Designing a minibinder for Gilliamella regulator of ribonuclease activity B

The binder covers a stretch of sheet and a neighbouring helix on its target, regulator of ribonuclease activity B from Gilliamella. This surface is rich in aspartate and glutamate, with aromatic side chains and glycines among them.

Target sequence: MKDQIQLAQQDTLAIIQELLEDGSDPHALYIIEHHISSQNFDKLEKVAVEAYKLGYEATDPDEDVDDTGNFVIGFDIITESPLDAELINAQIAEIITLANQFNVNYDGWGTYFEDGSDDEFDDEANETIH

Starting minibinder, 90 residues: SLEEELLSMSNAELREFFSELFSEAIEAIEKGESARELLRKIRELFEAAERSRRIRRQLYKFLSKNRGDEKLRKFLRKQFKPRFFYNNEQ

Predicted starting complex, target first:
Amino acid sequence: MKDQIQLAQQDTLAIIQELLEDGSDPHALYIIEHHISSQNFDKLEKVAVEAYKLGYEATDPDEDVDDTGNFVIGFDIITESPLDAELINAQIAEIITLANQFNVNYDGWGTYFEDGSDDEFDDEANETIH
Amino acid sequence: SLEEELLSMSNAELREFFSELFSEAIEAIEKGESARELLRKIRELFEAAERSRRIRRQLYKFLSKNRGDEKLRKFLRKQFKPRFFYNNEQ
């Protein structure tokens, strides 16, 4: 478990720095998705209930394929968070601990810029080239 | 539809498709050729990723693996408002 958590946390700072370099607002809130999977739907339901008690939200389960090509069921445990390595790493440790408690897979986390419309480049095609 | 094609691919095939699609678009732009259809296809890819958790995870895996590719990062910033999923694998 500690090795799994450390491995899952090792790239967080680098990922955050890349998002910031690409124009993400360091003071905005982001949707952080922690990916969970299992072939056992009942375990996933229990994980979702416990995640809710911890203050997270959970998506409906959906079909997925694991790294070996096998069918699994997956869902995301979701929270809004600043793009902050300490906070995201704390989420990672908490969610991995929960996943191991119910013997389900933790497949990583992801995010995307949530409401970036104010800083959006208006880079339409060069109209003068026609 | 592109989404239907993507869903029929293996995870490895998806990542290969992404690599070829982005490379073709970047090359067309560098040569001064029209990339309109390639850019539309990439937009459809991002839309499919919003609807499909599996496509989204594989797109993130591809982008995370290629985060050192400055041409790709510059292309994405210039042509698309970045909406990346970053995912640590295994």

All structures and effects on binding here are computed rather than measured, with each verdict resting on how a predictive model judges the interface. Each round makes replacements in the baseline, the best binder design so far.

1. Q: Does Pro82 to Gly make this a better binder in the prediction? A: No, it is predicted to be about the same. The loop proline only grazes target Asp22 and Phe113, and glycine still grazes the latter. The pose shifts and contacts appear elsewhere, including a hydrogen bond from binder Tyr60 to target Glu33, without a net benefit. The baseline stays.

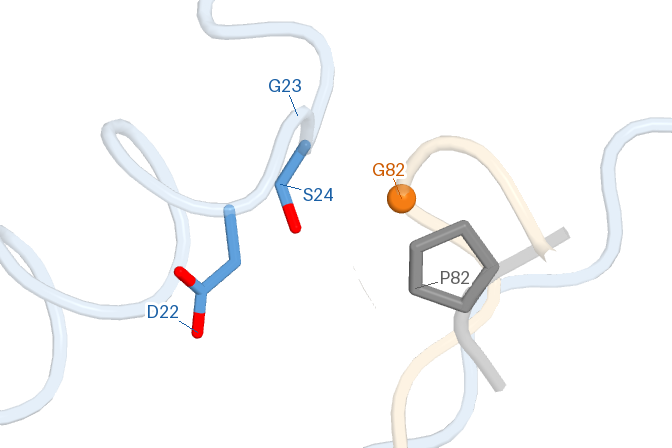
Pro82 to Gly near target Asp22, Gly23 and Ser24, with the old side chain gray, the new orange and target residues blue. Only one of the repeated predictions is pictured each time, with dashes for its possible hydrogen bonds; the text counts only contacts that most of the models share.

2. Q: How do Arg53 to Lys, Arg67 to Lys and Arg83 to Asn affect predicted affinity? A: Predicted affinity decreases. In the baseline, Arg53 forms salt bridges with target Asp64 and Asp76, and Arg67 with target Glu18, while Arg83 makes little contact. The variant cannot be placed reliably. Lysine keeps the charge but may miss arginine's broad hydrogen-bonding head, although no replacement is tested alone.

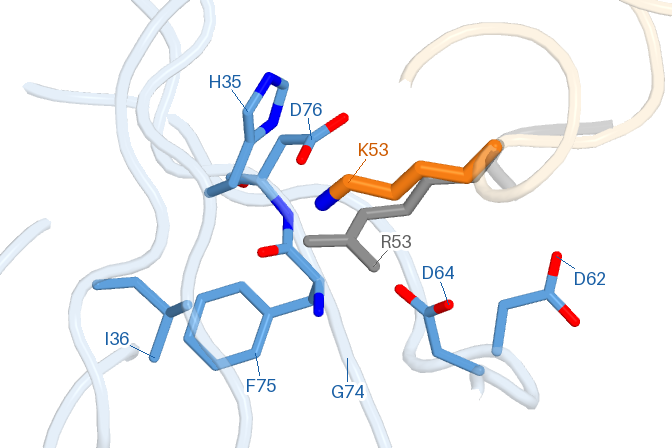
Arg53 to Lys, laid onto the earlier pose, with target Asp64, Phe75 and Asp76.

3. Q: Suppose Asn11 to Thr, Lys81 to Arg and Phe85 to Met were present. Would the modelled binder be poorer? A: Yes, a poorer one is predicted, with an uncertain pose. Baseline Phe85 rests against target Tyr112, whereas the other two positions make little or no contact. Losing that aromatic packing is a plausible but unproven cause.

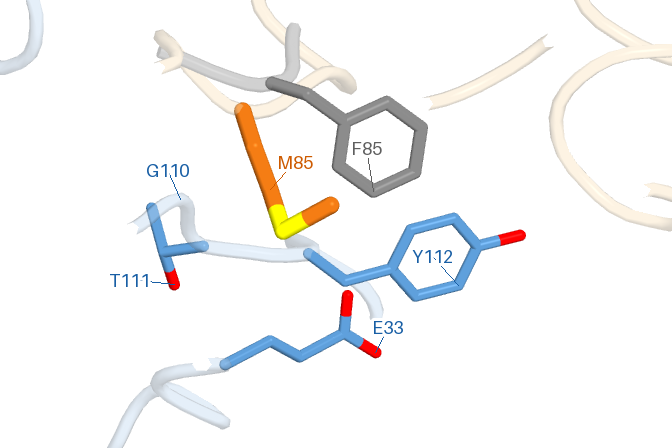
Phe85 to Met beside target Glu33, Gly110, Thr111 and Tyr112.

4. Q: Do Lys61 to Arg, Lys78 to Arg and Asn87 to Phe help or hurt? A: Neither, by the prediction. In a shifted pose, Arg61 gains a salt bridge to target Asp67, but position 87 loses its backbone hydrogen bond and packing with target Trp109. Position 78 stays out of steady contact. Gains and losses may cancel, and the baseline is kept.

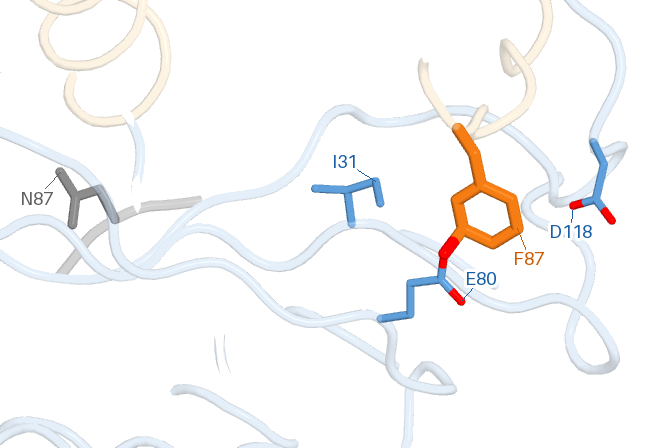
Asn87 to Phe, with the old binder laid onto the new pose, near target Ile31, Glu80 and Asp118.

5. Q: Do Lys61 to Arg, Arg83 to Lys and Asn88 to Lys make a better predicted binder? A: No, a worse one is expected. Baseline Asn88 hydrogen-bonds to the backbone of target Ala8, while Lys61 and Arg83 only brush the surface. A long lysine may fit poorly at 88, but there is no dependable pose to check this against.

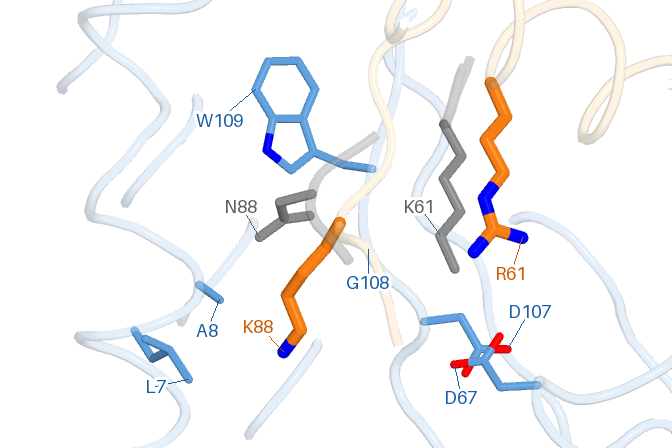
Asn88 to Lys and Lys61 to Arg with target Ala8, Asp67 and Trp109.

6. Q: What do Phe85 to Tyr, Asn88 to Ser and Glu89 to Gln do to computed affinity? A: Computed affinity increases, and this becomes the baseline. Tyr85 keeps the packing against target Tyr112. Position 88 trades its hydrogen bond to target Ala8 for packing and hydrogen bonding with target Trp109, including a backbone-to-backbone link. Position 89 has no lasting contact either way. Strand pairing may explain the gain, as may shedding a negative charge near an acidic target.

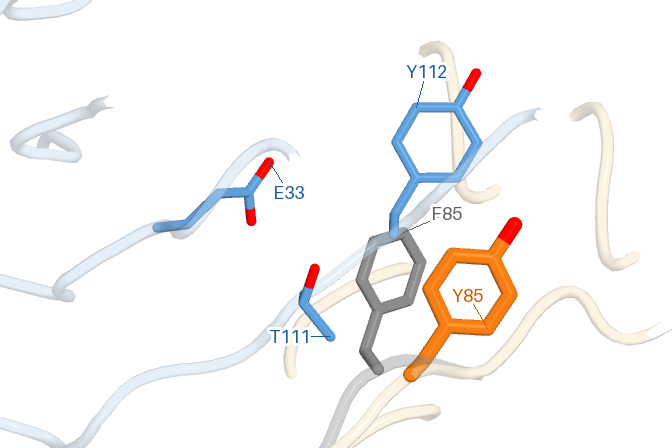
Phe85 to Tyr beside target Glu33, Thr111 and Tyr112.

7. Q: Suppose the design carried Arg43 to Pro, Glu50 to Gln and Arg83 to Tyr. Would predicted binding be poorer? A: Yes, far poorer in the model, which finds no convincing pose. In the new baseline, Arg43 and Arg83 form salt bridges with target Asp123 and Asp119 respectively, and Glu50 skims target Tyr112. The replacements remove those positive charges, and proline may also disrupt the binder's third helix.

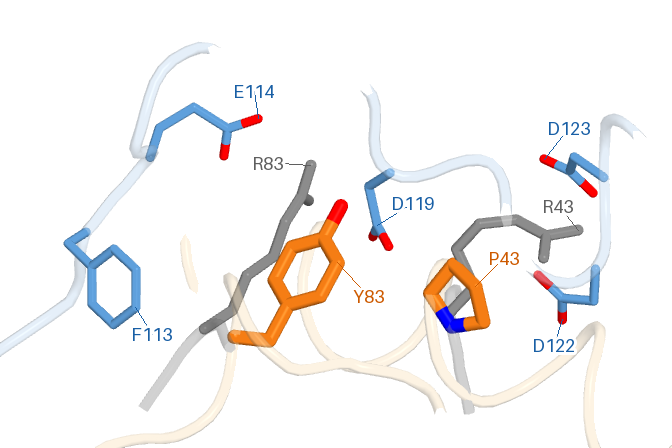
Arg83 to Tyr and Arg43 to Pro, laid onto the earlier pose, with target Asp119 and Asp123.

8. Q: Does Lys78 to Tyr help or hurt? A: Neither, as modelled. This position in the fifth helix holds no steady target contact with either side chain, which probably explains its tolerance. Binder Asn87 gains a hydrogen bond to the backbone of target Trp109, but the baseline stands.

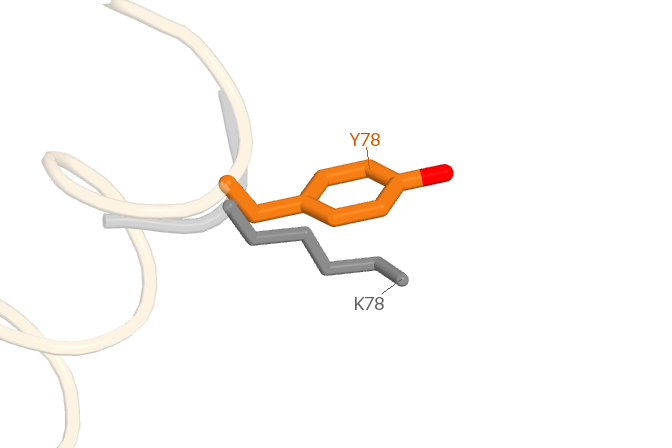
Lys78 to Tyr, with no target residue close enough to draw.

9. Q: Do Arg77 to His, Tyr85 to Glu and Gln90 to Met improve the modelled binder? A: No, it is predicted to be worse. His77 swaps a salt bridge with target Asp22 for a hydrogen bond to its backbone. Glu85 leaves target Tyr112 for target His35 and Gly110, and Met90 settles against target Leu7. Binder Asn11 also loses its hydrogen bond to target Val65. The new contacts apparently fail to repay these losses.

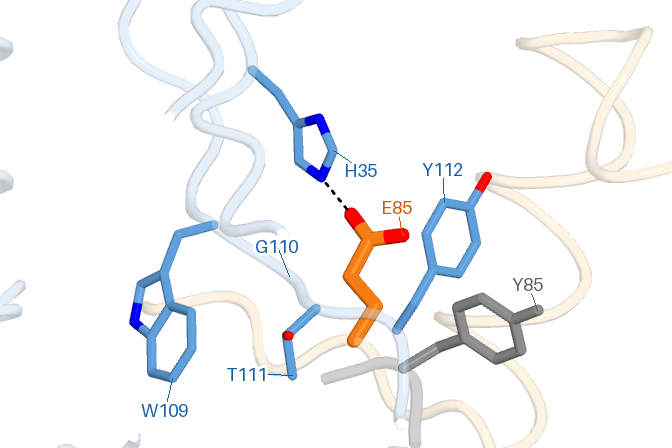
Tyr85 to Glu with target His35, Gly110 and Tyr112.

10. Q: How does predicted affinity respond to Arg56 to Glu, Arg67 to Ala and Arg83 to Asp? A: It falls sharply in the prediction, leaving the pose unresolved. All three arginines form salt bridges in the baseline: Arg56 with target Glu33 and Asp76, Arg67 with target Glu18, and Arg83 with target Asp119. Removing them while adding acids probably turns attraction into repulsion.

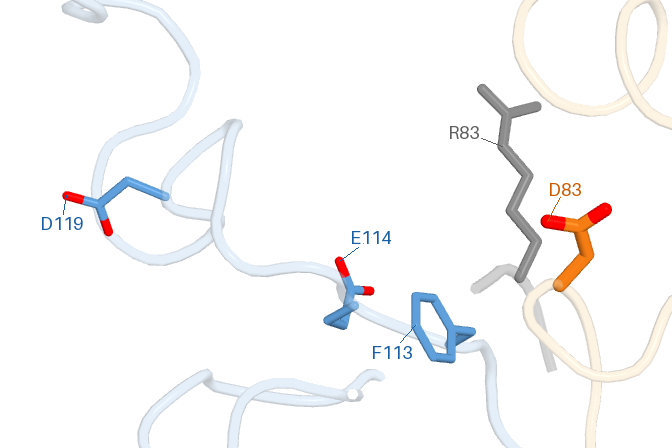
Arg83 to Asp near target Phe113, Glu114 and Asp119.

11. Q: Suppose Arg36 to Ser, Tyr60 to Asp and Phe84 to Thr were present. Would the predicted binder be poorer? A: Yes, a poorer one is computed, with no trustworthy placement. Baseline Tyr60 lies against target Gly110, Phe84 lightly touches target residues including Leu19 and Phe113, and Arg36 has no steady partner. The lost rings or the more negative charge could be responsible.

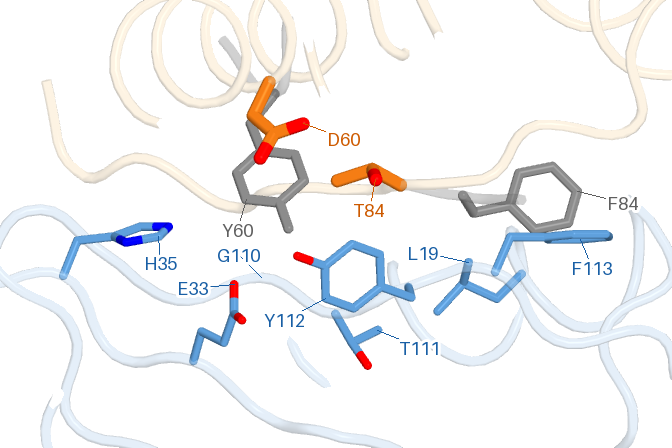
Phe84 to Thr and Tyr60 to Asp with target Leu19, Glu33, Gly110 and Phe113.

12. Q: Do Leu39 to Ala, Arg57 to Ile and Lys78 to Arg help or hurt? A: They hurt predicted binding, and the pose becomes uncertain. Of the three, only Arg57 steadily engages the target in the baseline, lying against its His35 and forming a salt bridge with its Asp64. Isoleucine cannot supply that charge, though shortening Leu39 might also disturb the binder's fold.

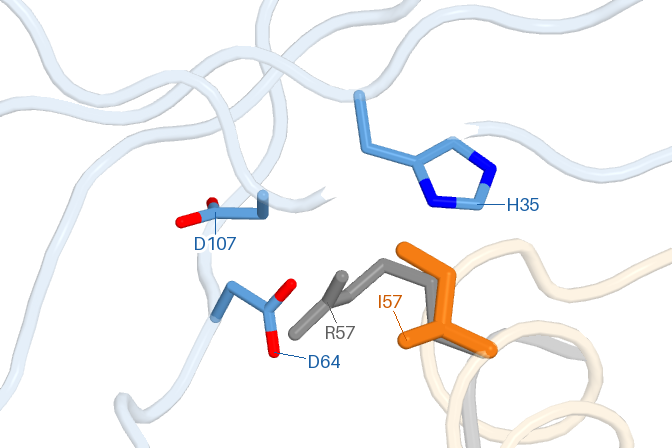
Arg57 to Ile, laid onto the earlier pose, with target His35, Asp64 and Asp107.

13. Q: Does Arg57 to Ser make a better binder in the model? A: No, a far worse one is predicted, without a reliable pose. This lone replacement shows that the arginine, in the fourth helix, matters in its own right. Serine is uncharged and presumably too short to span target His35 and Asp64.

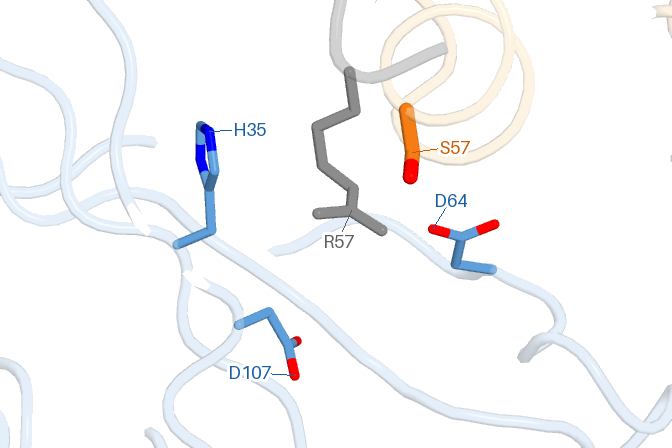
Arg57 to Ser beside target His35, Asp64 and Asp107.

14. Q: What is the effect of Arg43 to Leu, Tyr60 to Lys and Gln79 to Arg on expected affinity? A: Expected affinity decreases greatly, and no clear pose emerges. The round removes the arginine paired with target Asp123 and the ring resting on target Gly110, while Gln79 has no steady contact to lose. The binder becomes more positive overall, so net charge alone seems insufficient.

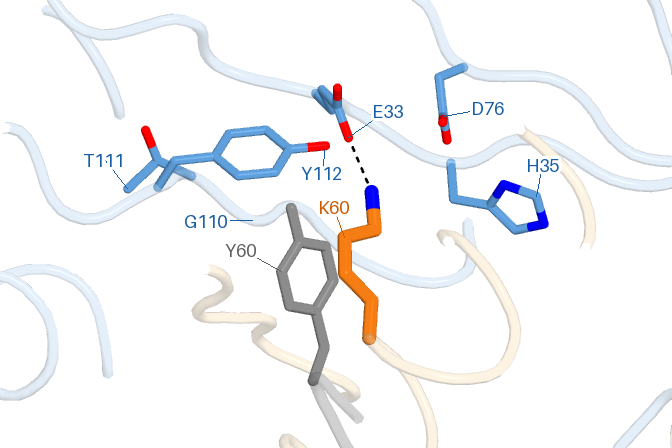
Tyr60 to Lys near target Glu33, His35, Gly110 and Tyr112.

15. Q: Suppose Asn11 to Gln were present. Would modelled binding be poorer? A: Yes, it is predicted to be much poorer. Asn11, in the second helix, sits against target Val65 and hydrogen-bonds to its backbone. Glutamine carries the same amide one carbon farther out, which suggests that reach is critical, though the variant cannot be positioned well enough to confirm it.

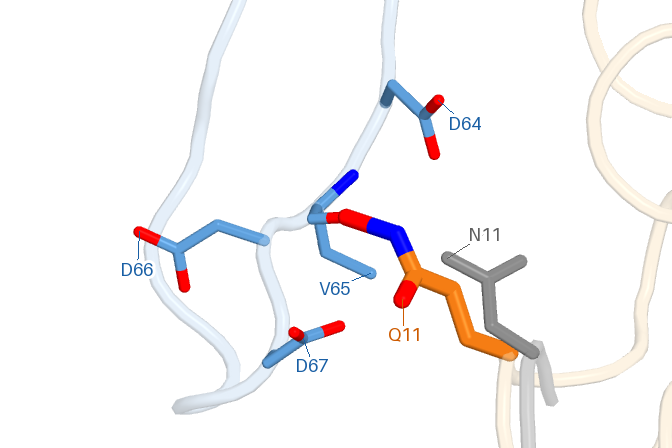
Asn11 to Gln beside target Asp64, Val65, Asp66 and Asp67.

16. Q: Does Asn87 to Phe help or hurt? A: It helps predicted binding greatly and joins the baseline. Where asparagine only skims the sheet, phenylalanine packs against target His35, Gly108 and Trp109, plausibly filling space left open by the glycine. Binder Arg53 gains contact with target Asp62, although binder Arg77 loses its salt bridge. The same replacement brings no gain in round 4, with different companions and before the strand changes of round 6, so context appears to matter.

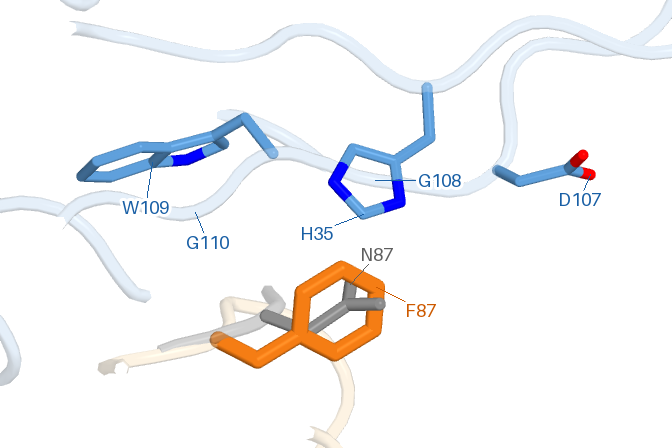
Asn87 to Phe with target His35, Gly108 and Trp109.

17. Q: Do Arg83 to Tyr, Tyr86 to Arg and Gln89 to Phe make a better predicted binder? A: No, a far worse one is computed. Baseline Tyr86 nestles against target Glu18, Leu19, Asp22 and Phe113 and pairs backbones with target Thr111, whereas Arg86 hardly meets the surface. Position 83 loses its salt bridge to target Glu114, and Phe89 adds only glancing contact. Losing Tyr86 is the likeliest cause, though it is not isolated.

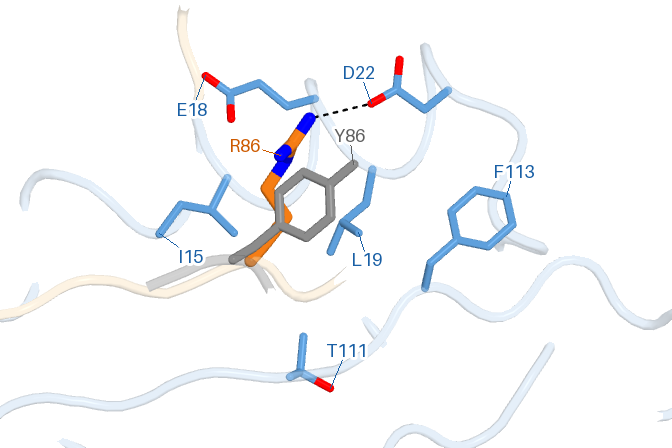
Tyr86 to Arg among target Glu18, Leu19, Asp22, Thr111 and Phe113.

18. Q: How do Arg57 to Ile, Tyr60 to Leu and Phe87 to Leu affect computed affinity? A: Computed affinity drops steeply. Ile57 still touches target His35 but lacks the salt bridge to target Asp64. Leu60 gives up packing with target Tyr112, and Leu87 retains only target Trp109. The pose shifts, and new salt bridges elsewhere do not compensate. Hydrophobicity alone seems a poor substitute for flat rings and a well-placed charge.

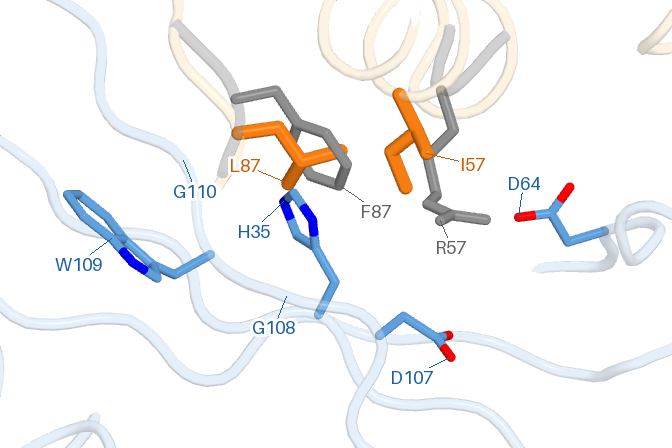
Phe87 to Leu and Arg57 to Ile with target His35, Asp64, Gly108 and Trp109.

19. Q: Suppose Lys65 to Glu, Pro82 to Gly and Arg83 to Glu were present. Would the modelled binder be poorer? A: No, a better one is predicted, and it becomes the baseline. Position 65 still has no steady contact, Gly82 and Glu83 merely graze target Tyr112, and the salt bridge to target Glu114 is gone. These local contacts do not explain the gain. A more flexible loop may let the fourth helix settle, since binder Arg53, Arg57 and Tyr60 gain packing, but some other contacts are lost and Gly82 alone is neutral in round 1.

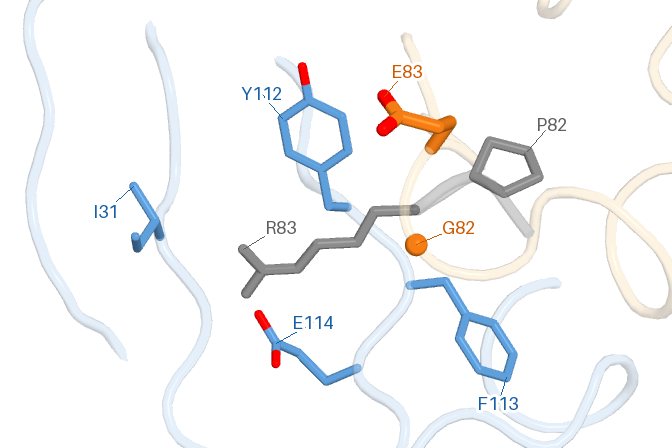
Arg83 to Glu and Pro82 to Gly near target Tyr112, Phe113 and Glu114.

The best design is that of round 19, predicted to bind far better than the start and with a confidently modelled interface. It carries Tyr85, Ser88 and Gln89 from round 6, Phe87 from round 16, and Glu65, Gly82 and Glu83 from round 19.

Final sequence: SLEEELLSMSNAELREFFSELFSEAIEAIEKGESARELLRKIRELFEAAERSRRIRRQLYKFLSENRGDEKLRKFLRKQFKGEFYYFSQQ

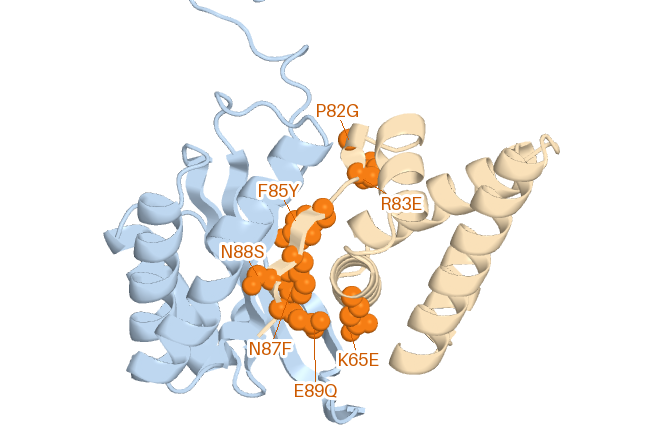
The final complex, with the target pale blue, the binder pale orange and side chains that differ from the start as orange spheres.

Against this target, the predictions favor arginines placed to meet particular acids. Binder Arg53 and Arg57 converge on target Asp64, with Arg53 also reaching target Asp76 and Arg57 lying against target His35. Binder Arg67, Arg73 and Arg77 meet Glu18, Glu21 and Asp22 on the target's helix. The short amide of binder Asn11 suits the backbone of target Val65.

They also favor an aromatic binder strand that pairs with the target's sheet. Binder Tyr86 and Ser88 bond backbone to backbone with target Thr111 and Trp109. The Tyr86 ring reaches the target's helix, while binder Tyr85 and Phe87, joined by helical Tyr60, gather around target His35. Single replacements support Asn11, Arg57 and Phe87 most directly, and the rest is inferred from contacts and combined changes.

The predictions argue against lengthening binder Asn11, removing Arg57, stripping several salt bridges at once, or trading the interface rings for aliphatic or charged side chains. They leave more freedom at binder positions 78 and 82, and position 83 need not stay positive.